# Mutating a nanobody against a DUF1573 protein

Our target was a DUF1573 domain-containing protein from unclassified Fluviicola.

Target sequence: MRENAARIKEEETREREASKNVTTLKFDKEVHDFGEIATGSENKCVFRVTNTGKFPLTIVDVGASCGCTTPKKPEKPIPPGKSDVIEVGFKPNGPGPSEKTVTIQANTEPRVSTVKVKAMVK

Starting nanobody, numbered sequentially: QVQLQESGGGLVQPGGSLRLSCAASGRTYGTRLMGWFRQAPGKGREFVASISVGTGITDYTDSVKGRFTISRDNAKNTMYLQMNNLKPEDTATYYCARLSRVSPDEVGRFFTHWGQGTQVTVSS

Computed backbone of the complex, before any changes:
């Protein structure tokens, strides 16, 4: 299946614009531990992200390695000194210890940051 | 299914060099970004370097700037990490990663596909 060329071009333009005005960020935590949770349960947490730099902070992309982990980014740029949240939903598919990395791309240096969710799934 | 195969790891002395390769096969359309992450025992997986597929823009974590270079061969769908002046703190399992769109209609959500990893050990 082929991606829409216009949509790809728009994403490339946004990426180039973001690289011009670089800021810094800080998360309130790098790991969220859900503790012991049941297979199939629906769990949510937030990672508070603060713009610690001088330009608006744009969260360009968030991603995870499975459909069980559903990150959700802020849609608007975060002004200098202000905060917003990245929501992460987690619905484990099977028992056992679980750790999932969430990747975050923003107009920062480096542009990619990570946070983690973990649980012991019963 | 997308498959990512890392190669080029090994044991080197401090100051040495290695070149990692990541060959991608299967469905590679929708890839936005490829990169390298590393994980030392007992630590979380940390970002090393990335390259944007469309724009070619590269990015590096501070500890590797000037020593590591990421590149991509578009014709072969292969990404490389040239690692020079290696230090003991670079010892880790290195993972190739691909961030791709889930679908055209799913805004703001992407998948990260990981390779199986290749070991890099820097030791006297």
């Amino acid at each position: 299946m082929r991606e829409n060329a216009a949509r790809i071009k728009e994403e490339e333009t946004r990426e180039r614009e973001a690289s011009k005005n670089v800021t810094t960020l800080k998360f309130d935590k790098e790991v969220h531990d859900f503790g012991e949770i049941a297979t199939g349960s629906e769990n949510k947490c937030v990672f508070r992200v603060t713009n610690t730099g001088k330009f608006p902070l744009t969260i360009v992309d968030v991603g995870a390695s499975c459909g069980c982990t559903t990150p959700k980014k802020p849609e608007k740029p975060i002004p200098p000194g202000k905060s917003d949240v990245i929501e992460v939903g987690f619905k484990p598919n099977g028992p056992g210890p679980s750790e999932k990395t969430v990747t975050i791309q923003a107009n920062t240096e480096p542009r990619v940051s990570t946070v983690k969710v973990k649980a012991m799934v019963k | 299914q997308v498959q990512l195969q890392e190669s080029g790891g090994g044991l080197v002395q401090p100051g040495g060099s290695l070149r990692l390769s990541c060959a991608a096969s299967g469905r590679t359309y929708g890839t936005r970004l490829m990169g390298w992450f590393r994980q030392a025992p007992g630590k979380g997986r940390e970002f090393v370097a990335s390259i944007s597929v469309g724009t070619g823009i590269t990015d590096y974590t501070d500890s590797v700037k000037g020593r590591f270079t990421i590149s991509r061969d578009n014709a072969k769908n292969t990404m490389y990490l040239q690692m020079n002046n290696l230090k003991p703190e670079d010892t880790a399992t290195y993972y190739c990663a691909r961030l791709s769109r889930v679908s055209p209609d799913e805004v703001g959500r992407f998948f990260t596909h990981w390779g199986q990893g290749t070991q890099v050990t820097v030791s006297s």

Every structure and binding outcome here was computed, and none was measured.

## 1. Leu33Phe

The binder with Leu33Phe was predicted to underperform the starting design. In CDR1, the leucine had grazed target Gln105, while the larger ring packed against target Val112. Next door, binder Arg32 gained a salt bridge to target Glu15 but lost its hydrogen bond to Gln105, perhaps a poor trade.

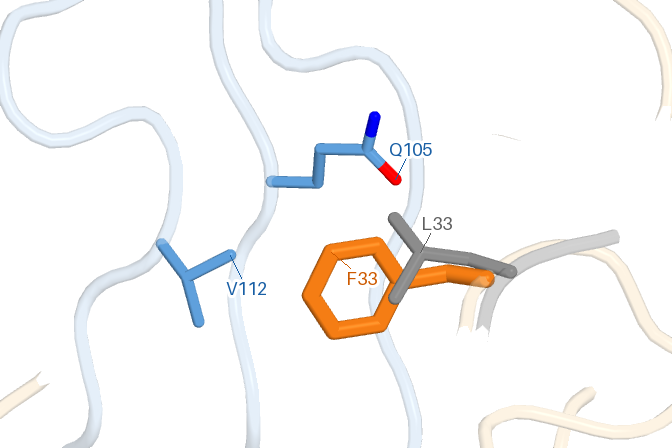
Leu33Phe, with the old side chain gray, the new one orange, and target Gln105 and Val112 blue. Each close-up shows one of several predicted models, with close polar atoms joined by dashes; only those that persist from model to model count as bonds in the text.

## 2. Asp59Lys and Thr112Asp

The Asp59Lys, Thr112Asp mutant was modelled as a far weaker binder than the start, with no reliable pose. In CDR2, Asp59 had formed a salt bridge with target Arg111, which lysine might repel. In CDR3, Thr112 had paired backbones with target Ala64. Either mutation could have been responsible.

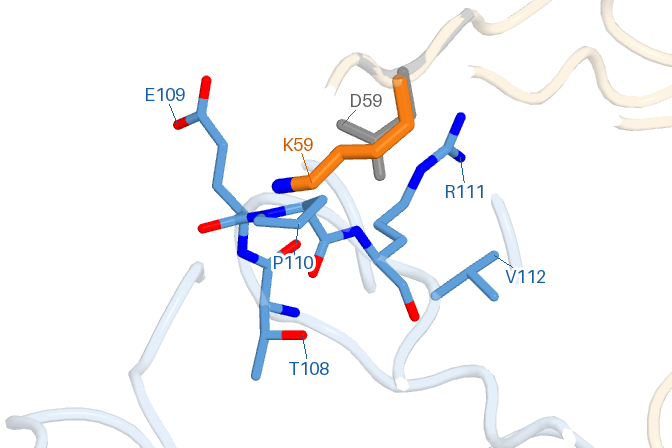
Asp59Lys, laid onto the earlier pose, near target Glu109, Pro110 and Arg111.

## 3. Arg109Thr

With Arg109Thr in place, the prediction left the starting design as the better binder. This CDR3 arginine had only brushed target Val62, and threonine brushed target Asp61, Val62 and Pro71. Such faint contacts did not explain the loss.

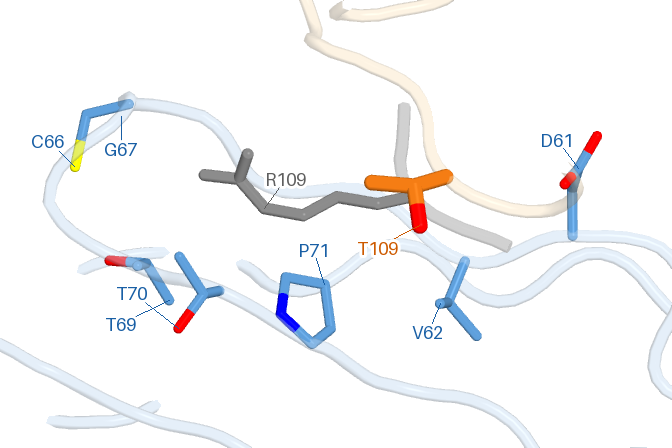
Arg109Thr near target Asp61, Val62 and Pro71.

## 4. Thr55Lys

Thr55Lys was expected to leave the nanobody binding far less tightly than the start. In CDR2, threonine had rested against Glu12 and Arg16 on the target's helix, but the mutant could not be placed with confidence. A long, positive side chain may have fitted poorly beside that arginine.

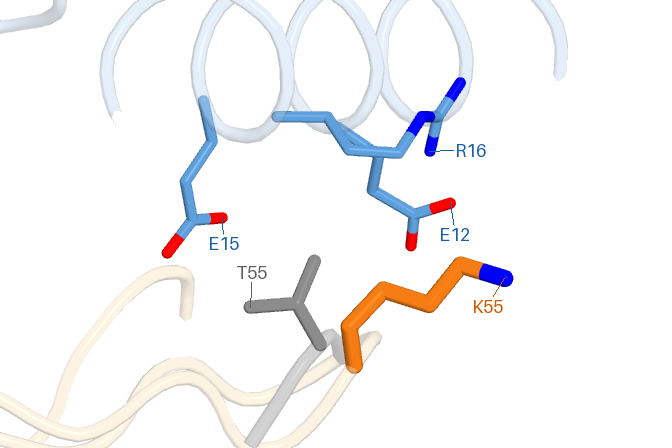
Thr55Lys beside target Glu12, Glu15 and Arg16.

## 5. Gly54His, Phe110Ile and Phe111Gln

The binder with Gly54His, Phe110Ile and Phe111Gln was predicted to outbind the start, and became the best design so far. In CDR2, histidine packed against target Ile8 and Glu12, where glycine had offered almost nothing. The two CDR3 positions gave up contacts with target Asp61, Val62, Cys66 and Gly67 and merely skimmed Ala64. Binder Arg32 gained a salt bridge to target Glu11. A closer fit to the helix may have helped, though we could credit no single mutation.

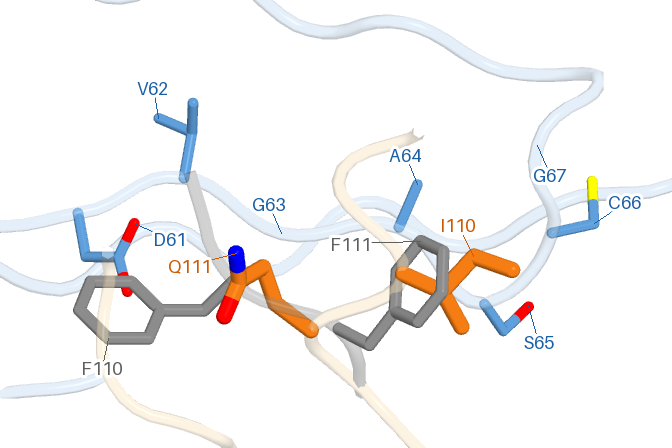
Phe110Ile and Phe111Gln along target Asp61 to Gly67, with the old binder laid onto the new pose.

## 6. Thr31Ile and Leu99Arg

The Thr31Ile, Leu99Arg mutant was computed to be much weaker than the best design so far, and its pose was uncertain. Thr31 in CDR1 had scarcely reached target Glu3, while Leu99 in CDR3 had packed against target Gln105. Burying a charge at position 99 was one plausible cost.

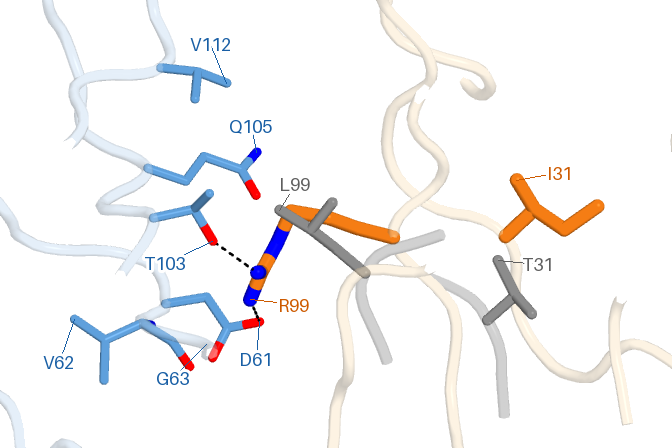
Leu99Arg and Thr31Ile, with target Asp61, Thr103 and Gln105.

## 7. Tyr29Glu, Ser52Ala and Ile57Thr

When Tyr29Glu, Ser52Ala and Ile57Thr went in, the best design so far remained the better predicted binder by far. No dependable pose emerged. Tyr29 in CDR1 had leaned on target Glu3, which glutamate could repel. In CDR2, alanine removed the hydroxyl that had bonded target Glu15, and threonine offered less nonpolar surface where Ile57 had met target Arg111.

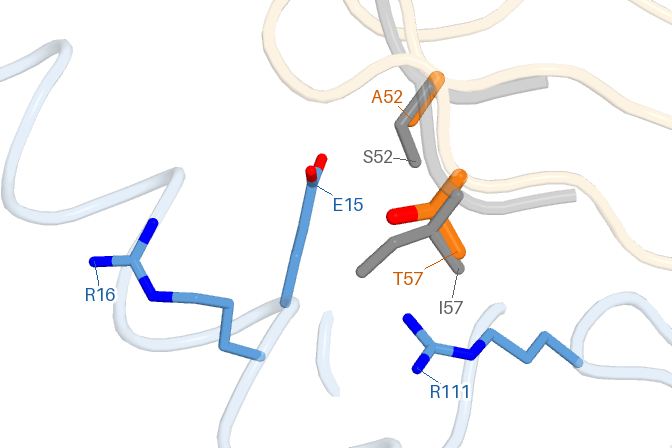
Ile57Thr and Ser52Ala near target Glu15, Arg16 and Arg111.

## 8. Ser52Ile and Val107Pro

Ser52Ile and Val107Pro probably tightened binding, by the prediction, and gave us a new best design so far. Position 52 swapped its hydrogen bond to target Glu15 for packing. In CDR3, Val107 had lacked a steady partner, whereas proline nestled against Asn4, Arg7 and Ile8 of the target's helix. Its rigid ring may have steadied the loop, but the whole pose shifted, and either mutation could have contributed.

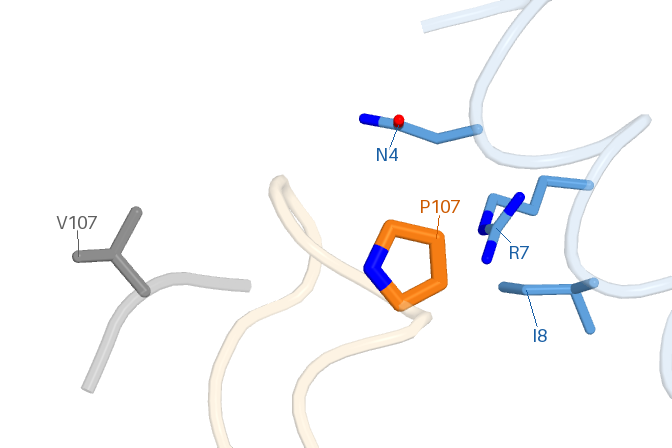
Val107Pro beside target Asn4, Arg7 and Ile8, with the old binder laid onto the new pose.

## 9. Thr55Ser, Thr58Arg and Leu99Tyr

The binder with Thr55Ser, Thr58Arg and Leu99Tyr fell far short of the best design so far in predicted binding, with no trustworthy pose. The two CDR2 threonines had made little or no contact, while Leu99 had sat against target Thr103. Crowding by tyrosine's ring was therefore a reasonable suspect.

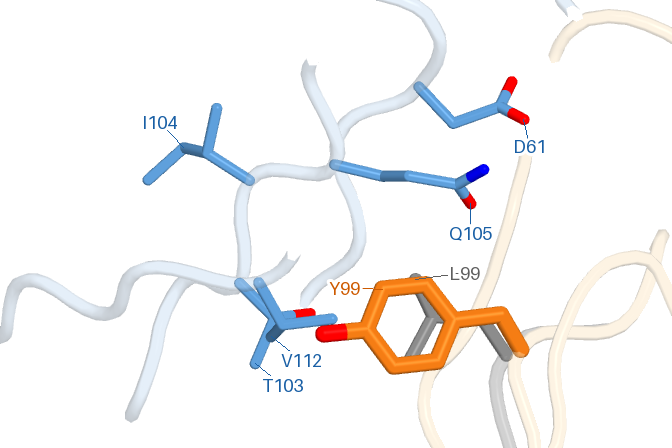
Leu99Tyr near target Asp61, Thr103 and Gln105.

## 10. Arg101Asp, Pro104Asn and Thr112Met

The Arg101Asp, Pro104Asn, Thr112Met mutant was modelled as far weaker than the best design so far, and its placement was unresolved. In CDR3, aspartate reversed a charge that had paired with target Glu11. Asparagine may have loosened a backbone bonded to target Asn4, and methionine lacked the hydroxyl that had reached target Gly63 and Thr103.

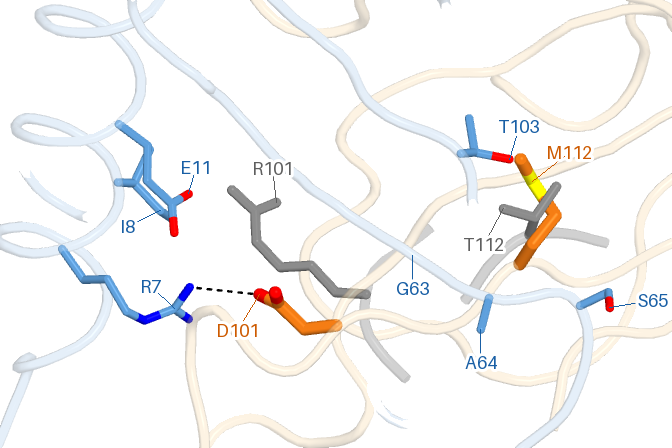
Thr112Met and Arg101Asp, with target Glu11, Gly63, Ala64 and Thr103.

## 11. Thr112Ile

Once Thr112Ile was made, the best design so far was still much the better binder in the computation. Isoleucine kept the backbone pairing with target Ala64 and packed against Ala64, Ser65 and Thr103, but lost the hydrogen bonds to target Thr103 and the Gly63 backbone. Both side chains branch alike, so the missing hydroxyl was the likely cause.

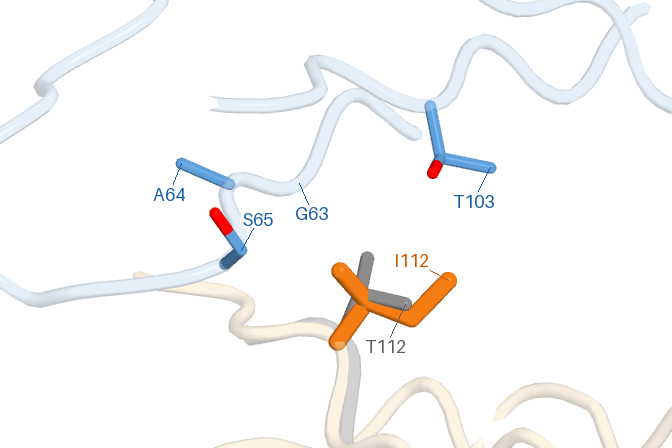
Thr112Ile among target Gly63, Ala64, Ser65 and Thr103.

## 12. Ile57Val, Pro104Arg and Pro107Arg

Ile57Val, Pro104Arg and Pro107Arg were expected to leave binding much looser than in the best design so far, and gave no convincing pose. Valine shortened a side chain that had rested on target Arg111. Both prolines had met the target's helix, so flexible, positive replacements near its Arg7 may have disrupted that fit.

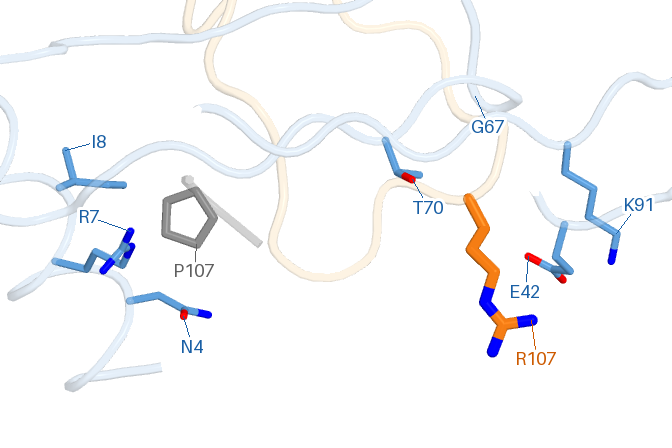
Pro107Arg, laid onto the earlier pose, with target Asn4, Arg7 and Ile8.

## 13. Leu99Val and Gly108Pro

The binder with Leu99Val and Gly108Pro was predicted to underperform the best design so far by a wide margin. The shorter valine hardly reached target Thr103, and position 108 lost its light touch on target Arg7 and Glu11. Binder Arg101 moved near the like-charged target Arg7, and binder Pro104 lost its bond to target Asn4, suggesting a distorted CDR3.

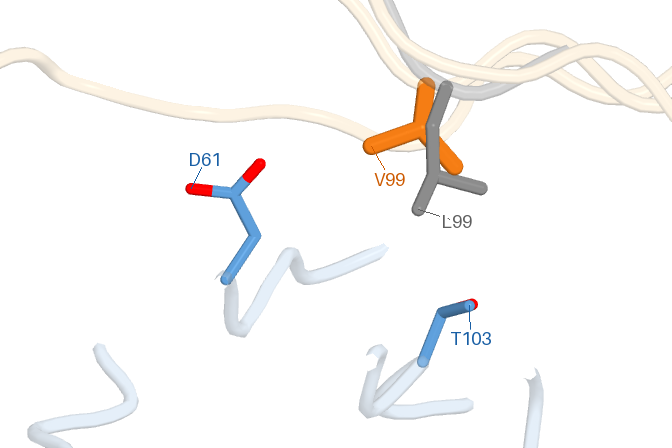
Leu99Val beside target Asp61 and Thr103.

## 14. Met34Asp and Thr58Ile

The Met34Asp, Thr58Ile mutant was a stronger predicted binder than the best design so far, and replaced it. Neither position, in CDR1 and CDR2 respectively, touched the target consistently before or after. Binder Ile52 gained packing against target Gln105 and Arg111, so the benefit may have been indirect.

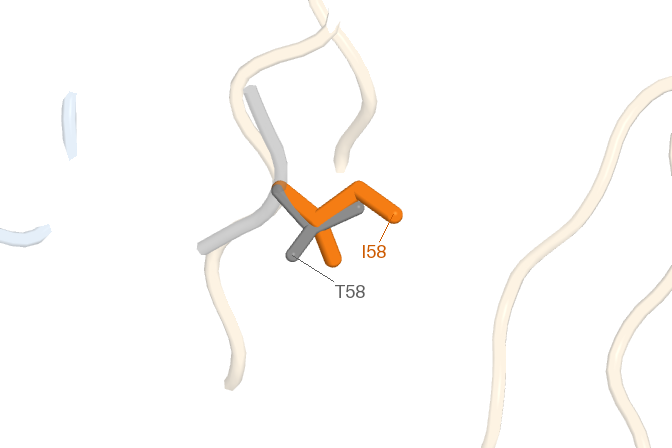
Thr58Ile, with no target residue close enough to draw.

## 15. Leu99Ile and Pro104Tyr

With Leu99Ile and Pro104Tyr added, the best design so far stayed far ahead in modelled binding. Isoleucine only grazed target Thr103, and tyrosine kept the backbone bond to target Asn4 but lost proline's packing on target Met1. Binder Thr112 also lost its bond to target Gly63. Several small losses may have added up.

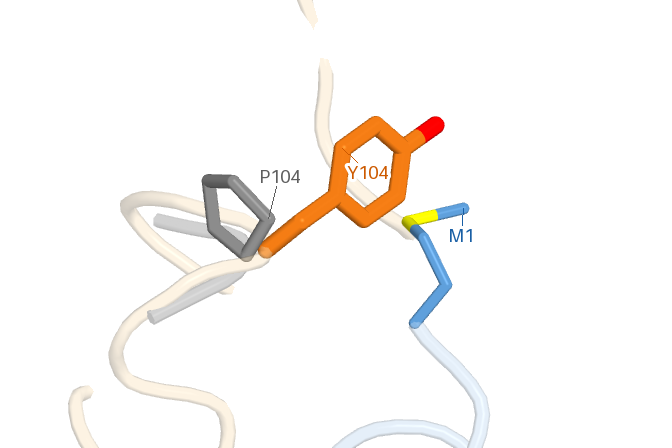
Pro104Tyr near target Met1.

## 16. Ile110Leu

Ile110Leu was predicted to leave the nanobody binding more tightly than the best design so far, and was carried forward. By now Ile110 packed against target Asp61 and Gly63, whereas leucine met Asp61 and Val62. Binder Leu99 also moved from target Thr103 to Asp61. Branching one carbon farther out apparently suited this strand.

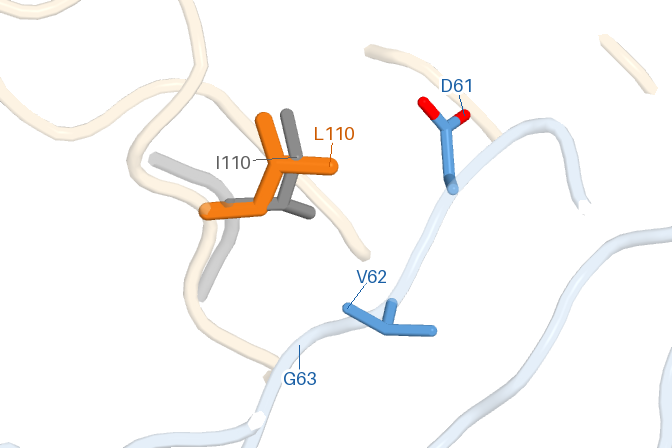
Ile110Leu beside target Asp61, Val62 and Gly63.

## What the predictions favored

The overall best design carried Met34Asp, Ser52Ile, Gly54His, Thr58Ile, Val107Pro, Phe110Leu and Phe111Gln. It had a confidently modelled interface and was predicted to bind far better than the start.

Final sequence: QVQLQESGGGLVQPGGSLRLSCAASGRTYGTRLDGWFRQAPGKGREFVASIIVHTGIIDYTDSVKGRFTISRDNAKNTMYLQMNNLKPEDTATYYCARLSRVSPDEPGRLQTHWGQGTQVTVSS

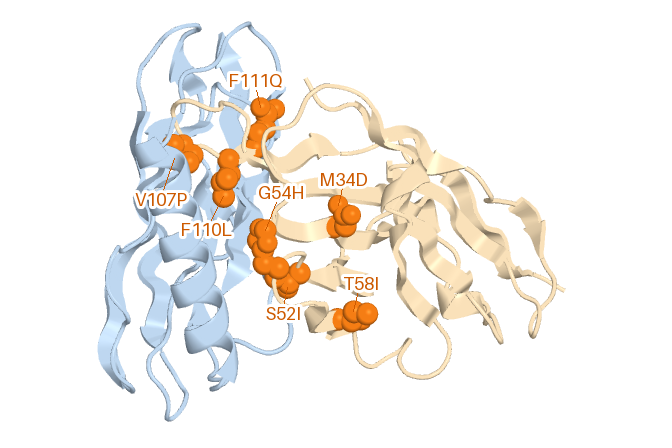
The final complex, with the target pale blue, the binder pale orange and the changed side chains as orange spheres.

So what did this target want? Along its helix, the predictions favored partners for its glutamates: binder Arg101 for Glu11, His54 for Glu12, and Arg32 for Glu15, the last also reaching target Asp61. Compact prolines at binder positions 104 and 107 met the helix around Asn4.

Across the target's strands and the Pro110 loop, they favored nonpolar packing from binder Leu33, Ile52, Ile57, Leu99 and Leu110, plus framework Phe37 and Phe47. Polar groups had their places too, with binder Asp59 bonding the backbone of target Arg111 and the hydroxyl of binder Thr112 bonding target Thr103.

Single mutants argued most strongly against lysine at binder position 55 and isoleucine at 112, and also against phenylalanine at 33 and threonine at 109. Every mutant replacing binder Asp59, Leu99, Arg101, Pro104 or Pro107 fared far worse, though always alongside other mutations. With that caveat, the predictions favored preserving those charges, the rigid prolines and leucine's shape at 99.